# Point mutations in a minibinder against aminoglycoside 6-adenylyltransferase

The starting design is a 65-residue helical minibinder modelled against aminoglycoside 6-adenylyltransferase from Gracilibacillus.

Starting design: MLTREDRIKARLYLRKIRSFDNMAAQQLIVNAAFELFRERGVEVDPSGSLDDQVRQIKRIVRRHE

Target: MRTQKEMMQLILNFAEDDDRIRVVGMNGSRVNPQIIGDRFQDYDIVYLVTEMNSFIKNREWLDYFGERLIMQTPEDSELFPPSLGNWFSFLMQFTDGNRIDLMLVPIEELDQYMKNDSLTTILLDKDKRINNKPIPTEESHYLQIPTENQYLDACNEFWWVSTYVTKGLCRKEFLYAIDHIENVMQEEILRMMAWKVGCQYGFRVNLGKSYKFLEEYVSETEWKALQQMYNLSTYDDCWRVLFHMFAMYKELVVFVADSLQFQLPDYQHKVESYVRQLYDDGNRS

Binder helix 1 runs along the target loop containing F80 and P81. The following binder loop sets F20 against target P74, L84, S89 and M103. Helix 2 meets target S83, L84, W87 and the region around D117, while helix 3 faces charged target residues, including E157 and R191. All structures and binding effects described here are computed and would need confirming by experiment.

Each trial makes one mutation in the template, the best design so far.

## Trial 1: I29W

Predicted engagement of the target falls sharply with I29W. In helix 2, I29 rests against target S83 and L84. Tryptophan may be too large for this space, although the variant cannot be placed reliably enough to tell. The template keeps I29.

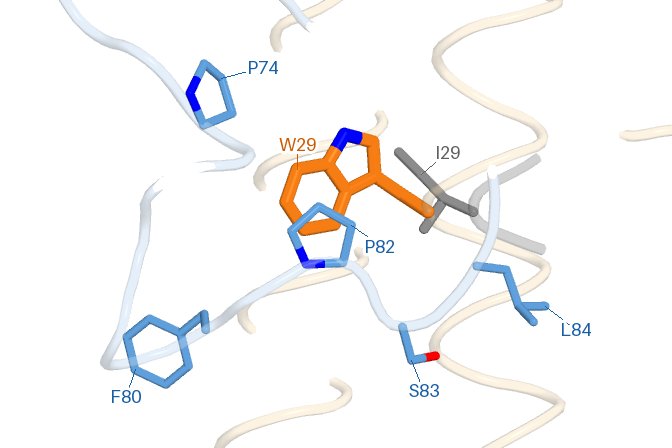
I29W, with the old side chain in gray, the new one in orange and target residues, including S83 and L84, in blue. Dashes in these pictures mark polar contacts in a single prediction; the text goes by what most predictions agree on, which may be fewer bonds.

## Trial 2: R62Y

With R62Y installed, the design is expected to be a roughly equivalent binder. This helix 3 position exchanges a salt bridge to target E157 for a hydrogen bond to N183 and packing against N183 and V184. Binder R11 and K58 gain salt bridges to target D179 and E187, respectively. Gains and losses may balance, and R62 stays.

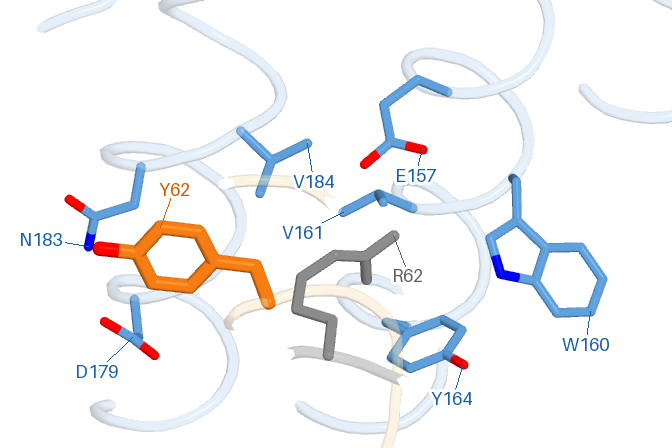
R62Y with target E157, D179, N183 and V184.

## Trial 3: L28I

If L28I is built into helix 2, the target should find the binder an essentially unchanged partner, by prediction. Both isomers touch target L84 and W87, suggesting that either covers this hydrophobic patch adequately despite contact shifts elsewhere. L28 is retained.

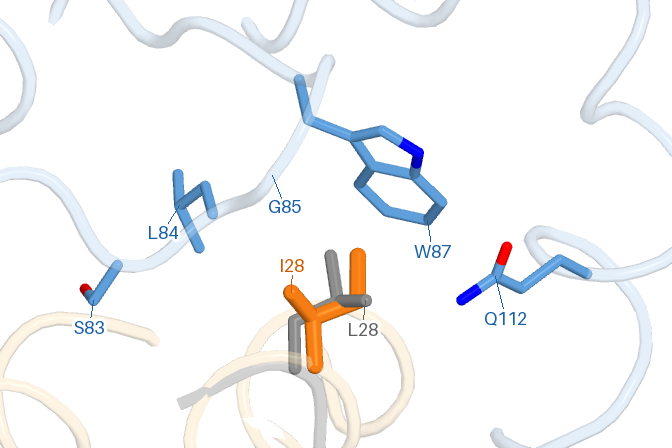
L28I beside target L84 and W87.

## Trial 4: R55Y

R55Y is predicted to leave the binder holding the target more tightly. The helix 3 arginine lies against target R191, bringing positive charges together. Tyrosine keeps that contact, lies against target E188 and hydrogen-bonds to it, while binder K58 gains a salt bridge to target E187. Relief of repulsion and the added bonds plausibly both contribute. R55Y enters the template.

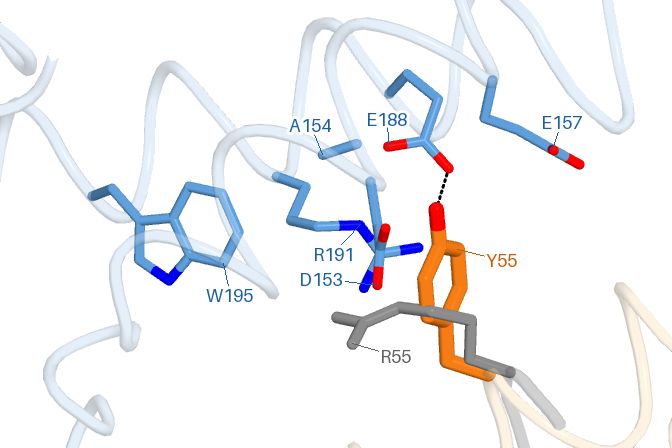
R55Y with target E157, E188 and R191.

## Trial 5: R62W

The sequence containing R62W binds with about the same computed tightness. Tryptophan gives up the salt bridge to target E157 and settles against N183 and V184, while binder R11 pairs with target D179. As with tyrosine, the exchange appears even. R62 remains.

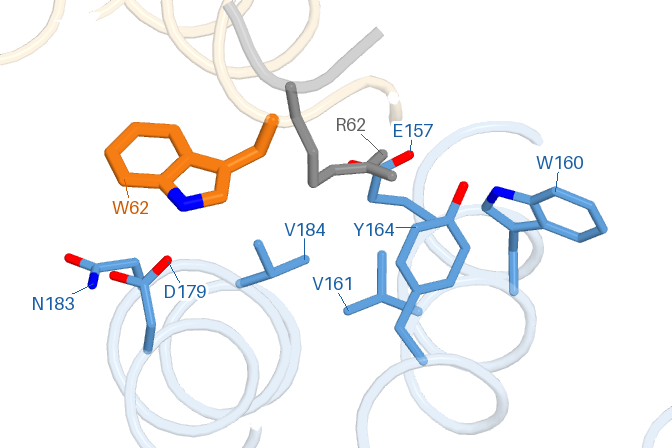
R62W with target E157, V161, N183 and V184.

## Trial 6: F20Q

Predicted binding under F20Q is impaired. The phenylalanine in the binder loop sits among target P74, L84, S89 and M103. Glutamine loses this packing and makes only a backbone hydrogen bond to target K209, and binder N22 loses its bond to target N27. A polar amide probably suits this largely nonpolar pocket poorly. The template keeps F20.

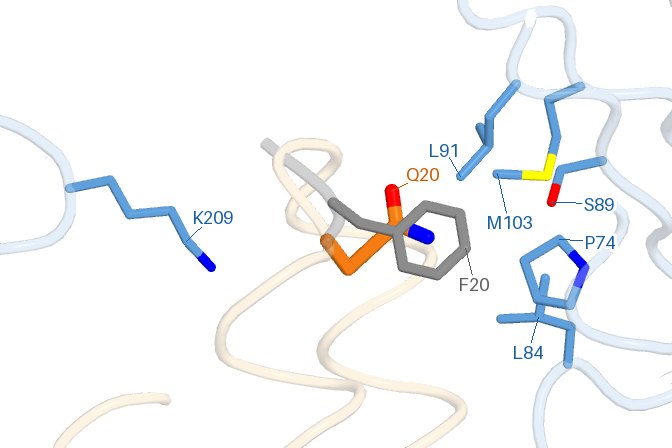
F20Q among target P74, L84, S89, M103 and K209.

## Trial 7: E65T

Modelled engagement of the target by the E65T variant stays about the same. Neither residue makes a lasting target contact from the binder's C-terminus, which likely explains the indifference. The mutation is not adopted.

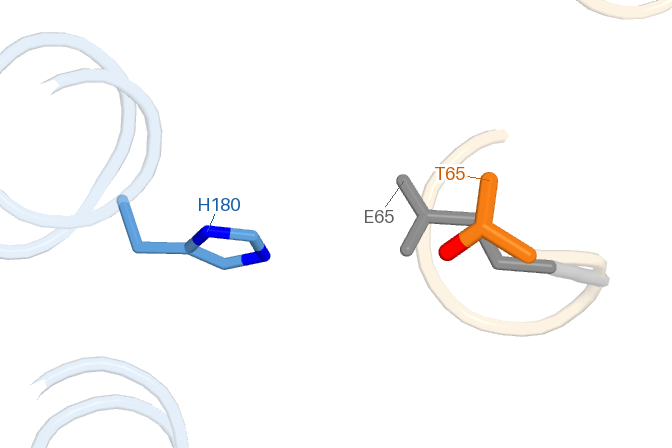
E65T with target H180.

## Trial 8: L28A

With L28A installed, the design is predicted to be an inferior binder. Alanine still touches target L84 but no longer reaches W87, and losses elsewhere include the contact of binder F20 with target M103. Since isoleucine is tolerated, the position seems to need hydrophobic bulk more than an exact shape. L28 stays.

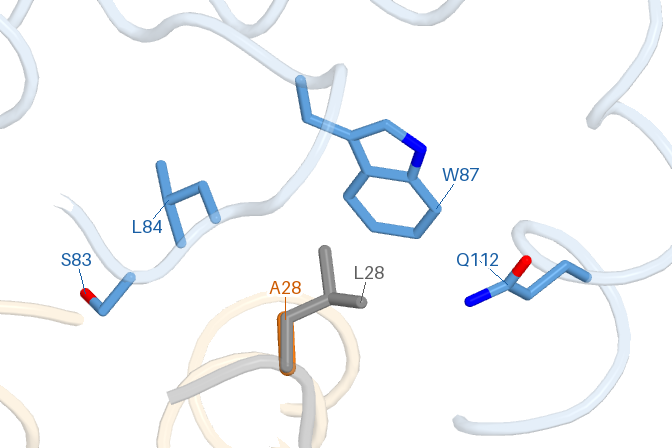
L28A beside target L84 and W87.

## Trial 9: Y13L

If Y13L is engineered into helix 1, the target is expected to find the binder a tighter partner. Tyrosine contacts target P81 and S83, whereas leucine touches only P81. Neighbouring binder L12 meanwhile shifts from target P81 to L79. The smaller side chain may let the helix sit better along the loop, but the contacts give no clear explanation. Y13L joins R55Y in the template.

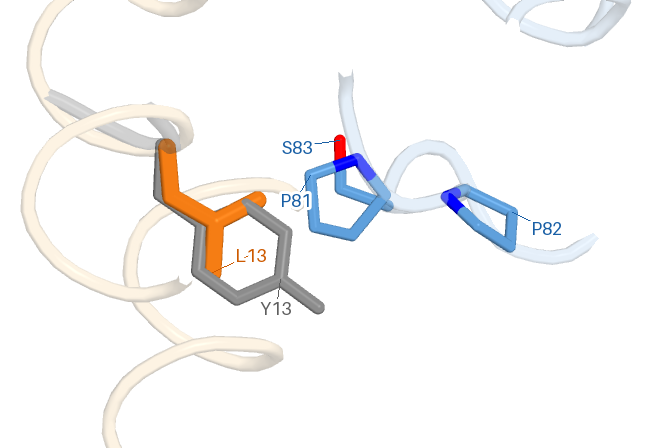
Y13L with target P81, P82 and S83.

## Trial 10: R15L

R15L leaves the binder holding the target about as tightly, according to prediction. Either side chain reaches from helix 1 to target F80, suggesting that this contact relies on aliphatic carbons rather than charge. R15 is retained.

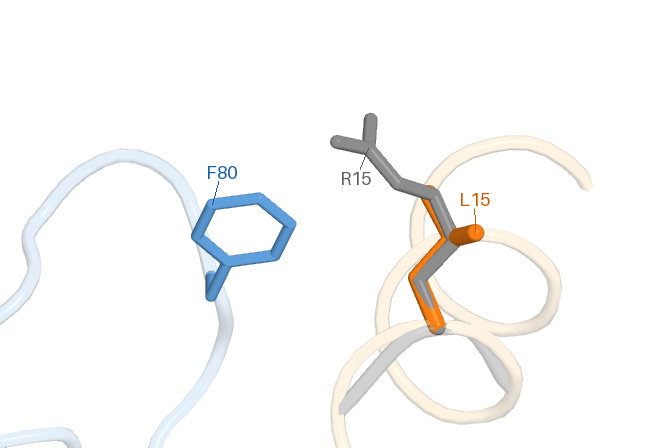
R15L beside target F80.

## Trial 11: L12V

The sequence containing L12V is computed to bind more loosely. In helix 1, leucine spans target L79 and F80, but valine reaches only F80. Binder K9 and L13 also lose contact with target P81, so the shorter, β-branched residue may unsettle this stretch of helix. L12 remains.

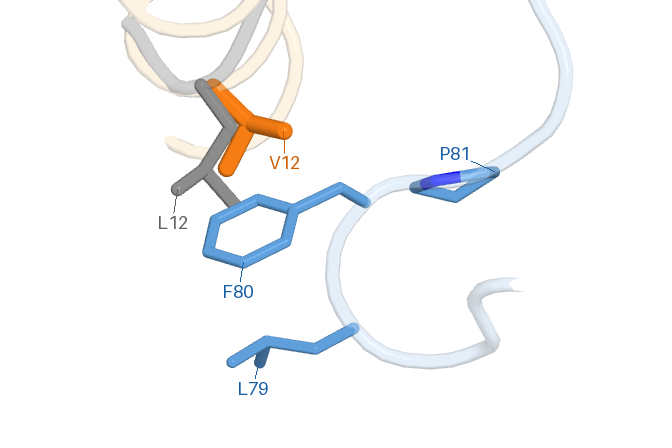
L12V with target L79, F80 and P81.

## Trial 12: E65Q

Modelled binding under E65Q is essentially preserved. Like glutamate and threonine, glutamine forms no persistent target contact, so the terminal side chain's charge appears unimportant. The template is unchanged.

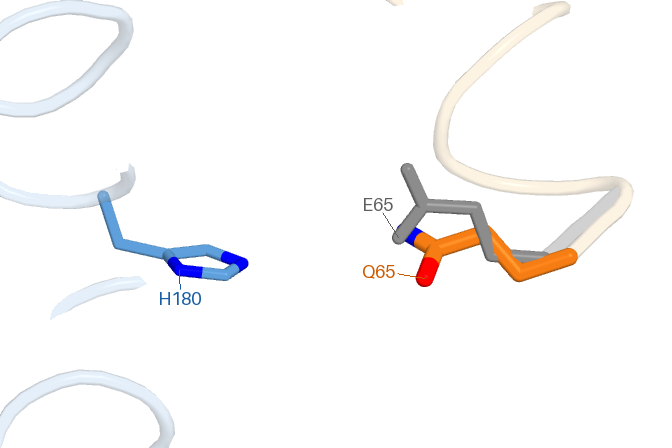
E65Q with target H180.

## Trial 13: R62N

Predicted engagement by the R62N variant persists at about the same level. Asparagine keeps contact with target V184 but loses the salt bridge to E157. Nothing replaces it, suggesting that this bridge contributes little. R62 stays.

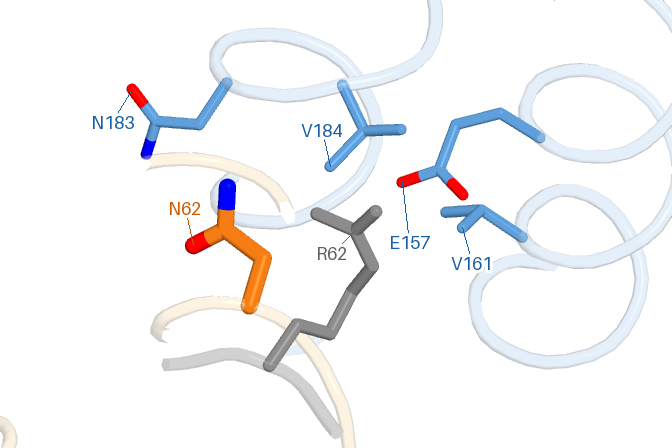
R62N with target E157 and V184.

## Trial 14: M23N

With M23N installed, the design is expected to be a poorer binder. At the start of helix 2, methionine lies across target D117, S140 and H141. Asparagine keeps the D117 contacts and hydrogen-bonds to S140, but loses the packing against S140 and H141. The new bond apparently cannot replace that fit. M23 is retained.

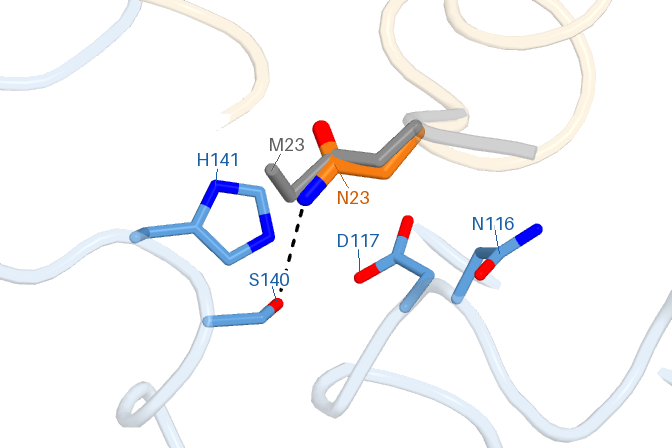
M23N beside target D117, S140 and H141.

## Trial 15: M23Y

If M23Y is introduced, the target is predicted to find the binder a looser partner. Tyrosine touches target D117 and H141 and hydrogen-bonds to H141, but loses the S140 contact and the backbone hydrogen bond to D117. Together with M23N, this suggests that the site prefers a long, flexible, nonpolar side chain. The template keeps M23.

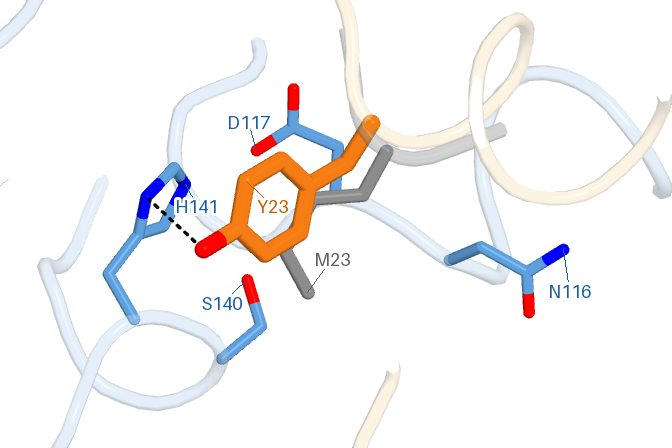
M23Y beside target D117, S140 and H141.

## Trial 16: A24F

A24F is predicted to leave the binder holding the target far less tightly. In helix 2, alanine sits against target W87. Phenylalanine also reaches target Q112 and N116, while binder N22 loses its hydrogen bond to target N27. The ring may crowd a closely fitting site, although the contacts alone do not explain so large a loss. A24 stays.

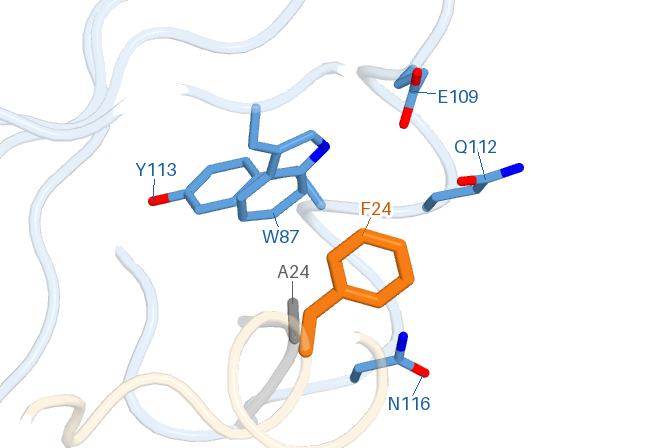
A24F with target W87, Q112, Y113 and N116.

## Trial 17: S19K

The sequence containing S19K is computed to bind more tightly. At the end of helix 1, serine only grazes target Q72, L91 and K209. Lysine hydrogen-bonds to target Q72 and lies against F80, which binder K16 now also touches. Its length probably provides both polar reach and nonpolar surface. S19K enters the template.

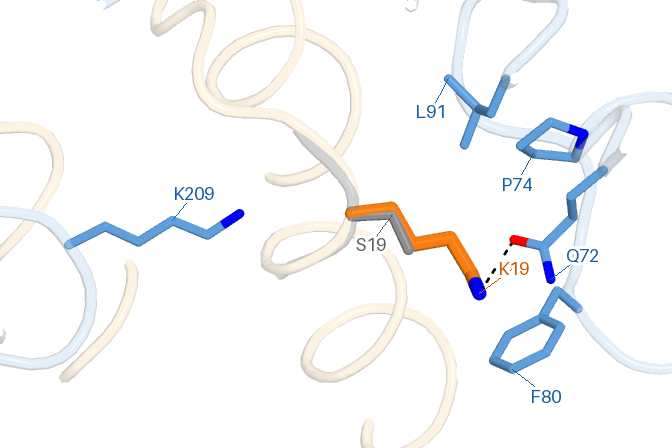
S19K with target Q72, F80, L91 and K209.

## The combined design: Y13L, S19K and R55Y

Best design overall: MLTREDRIKARLLLRKIRKFDNMAAQQLIVNAAFELFRERGVEVDPSGSLDDQVYQIKRIVRRHE

This design is predicted to bind far better than the starting one, and its interface is modelled with confidence.

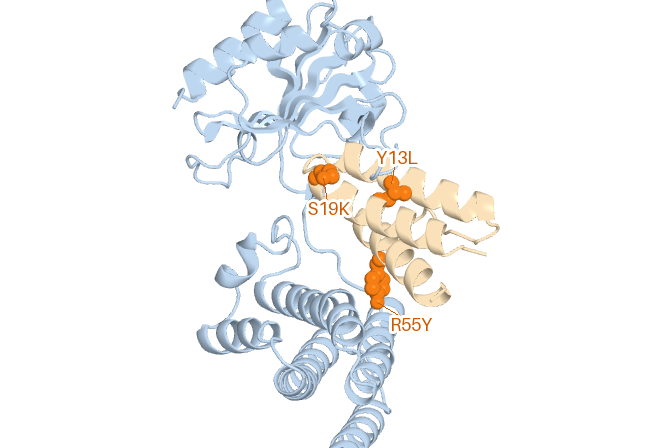
The final complex, with the target in pale blue, the binder in pale orange and the Y13L, S19K and R55Y side chains as orange spheres.

## What the target wants from a binder

The predictions favor well-fitted hydrophobic side chains at the centre of the interface. These are binder F20 in the pocket lined by target L84 and M103, methionine at 23 across target D117, S140 and H141, and leucine or isoleucine at 28 against target W87. Along target L79 to P81, they favor leucines at binder positions 12 and 13, with lysine at 19 reaching target Q72 and F80. On helix 3, tyrosine at 55 suits target E188 and R191 better than arginine does. Binder positions 15, 62 and 65 tolerate the substitutions tried.

The predictions disfavor large aromatics at binder positions 24 and 29, shorter side chains at 12 and 28, and more polar replacements at 20 and 23, even where the replacement adds a hydrogen bond.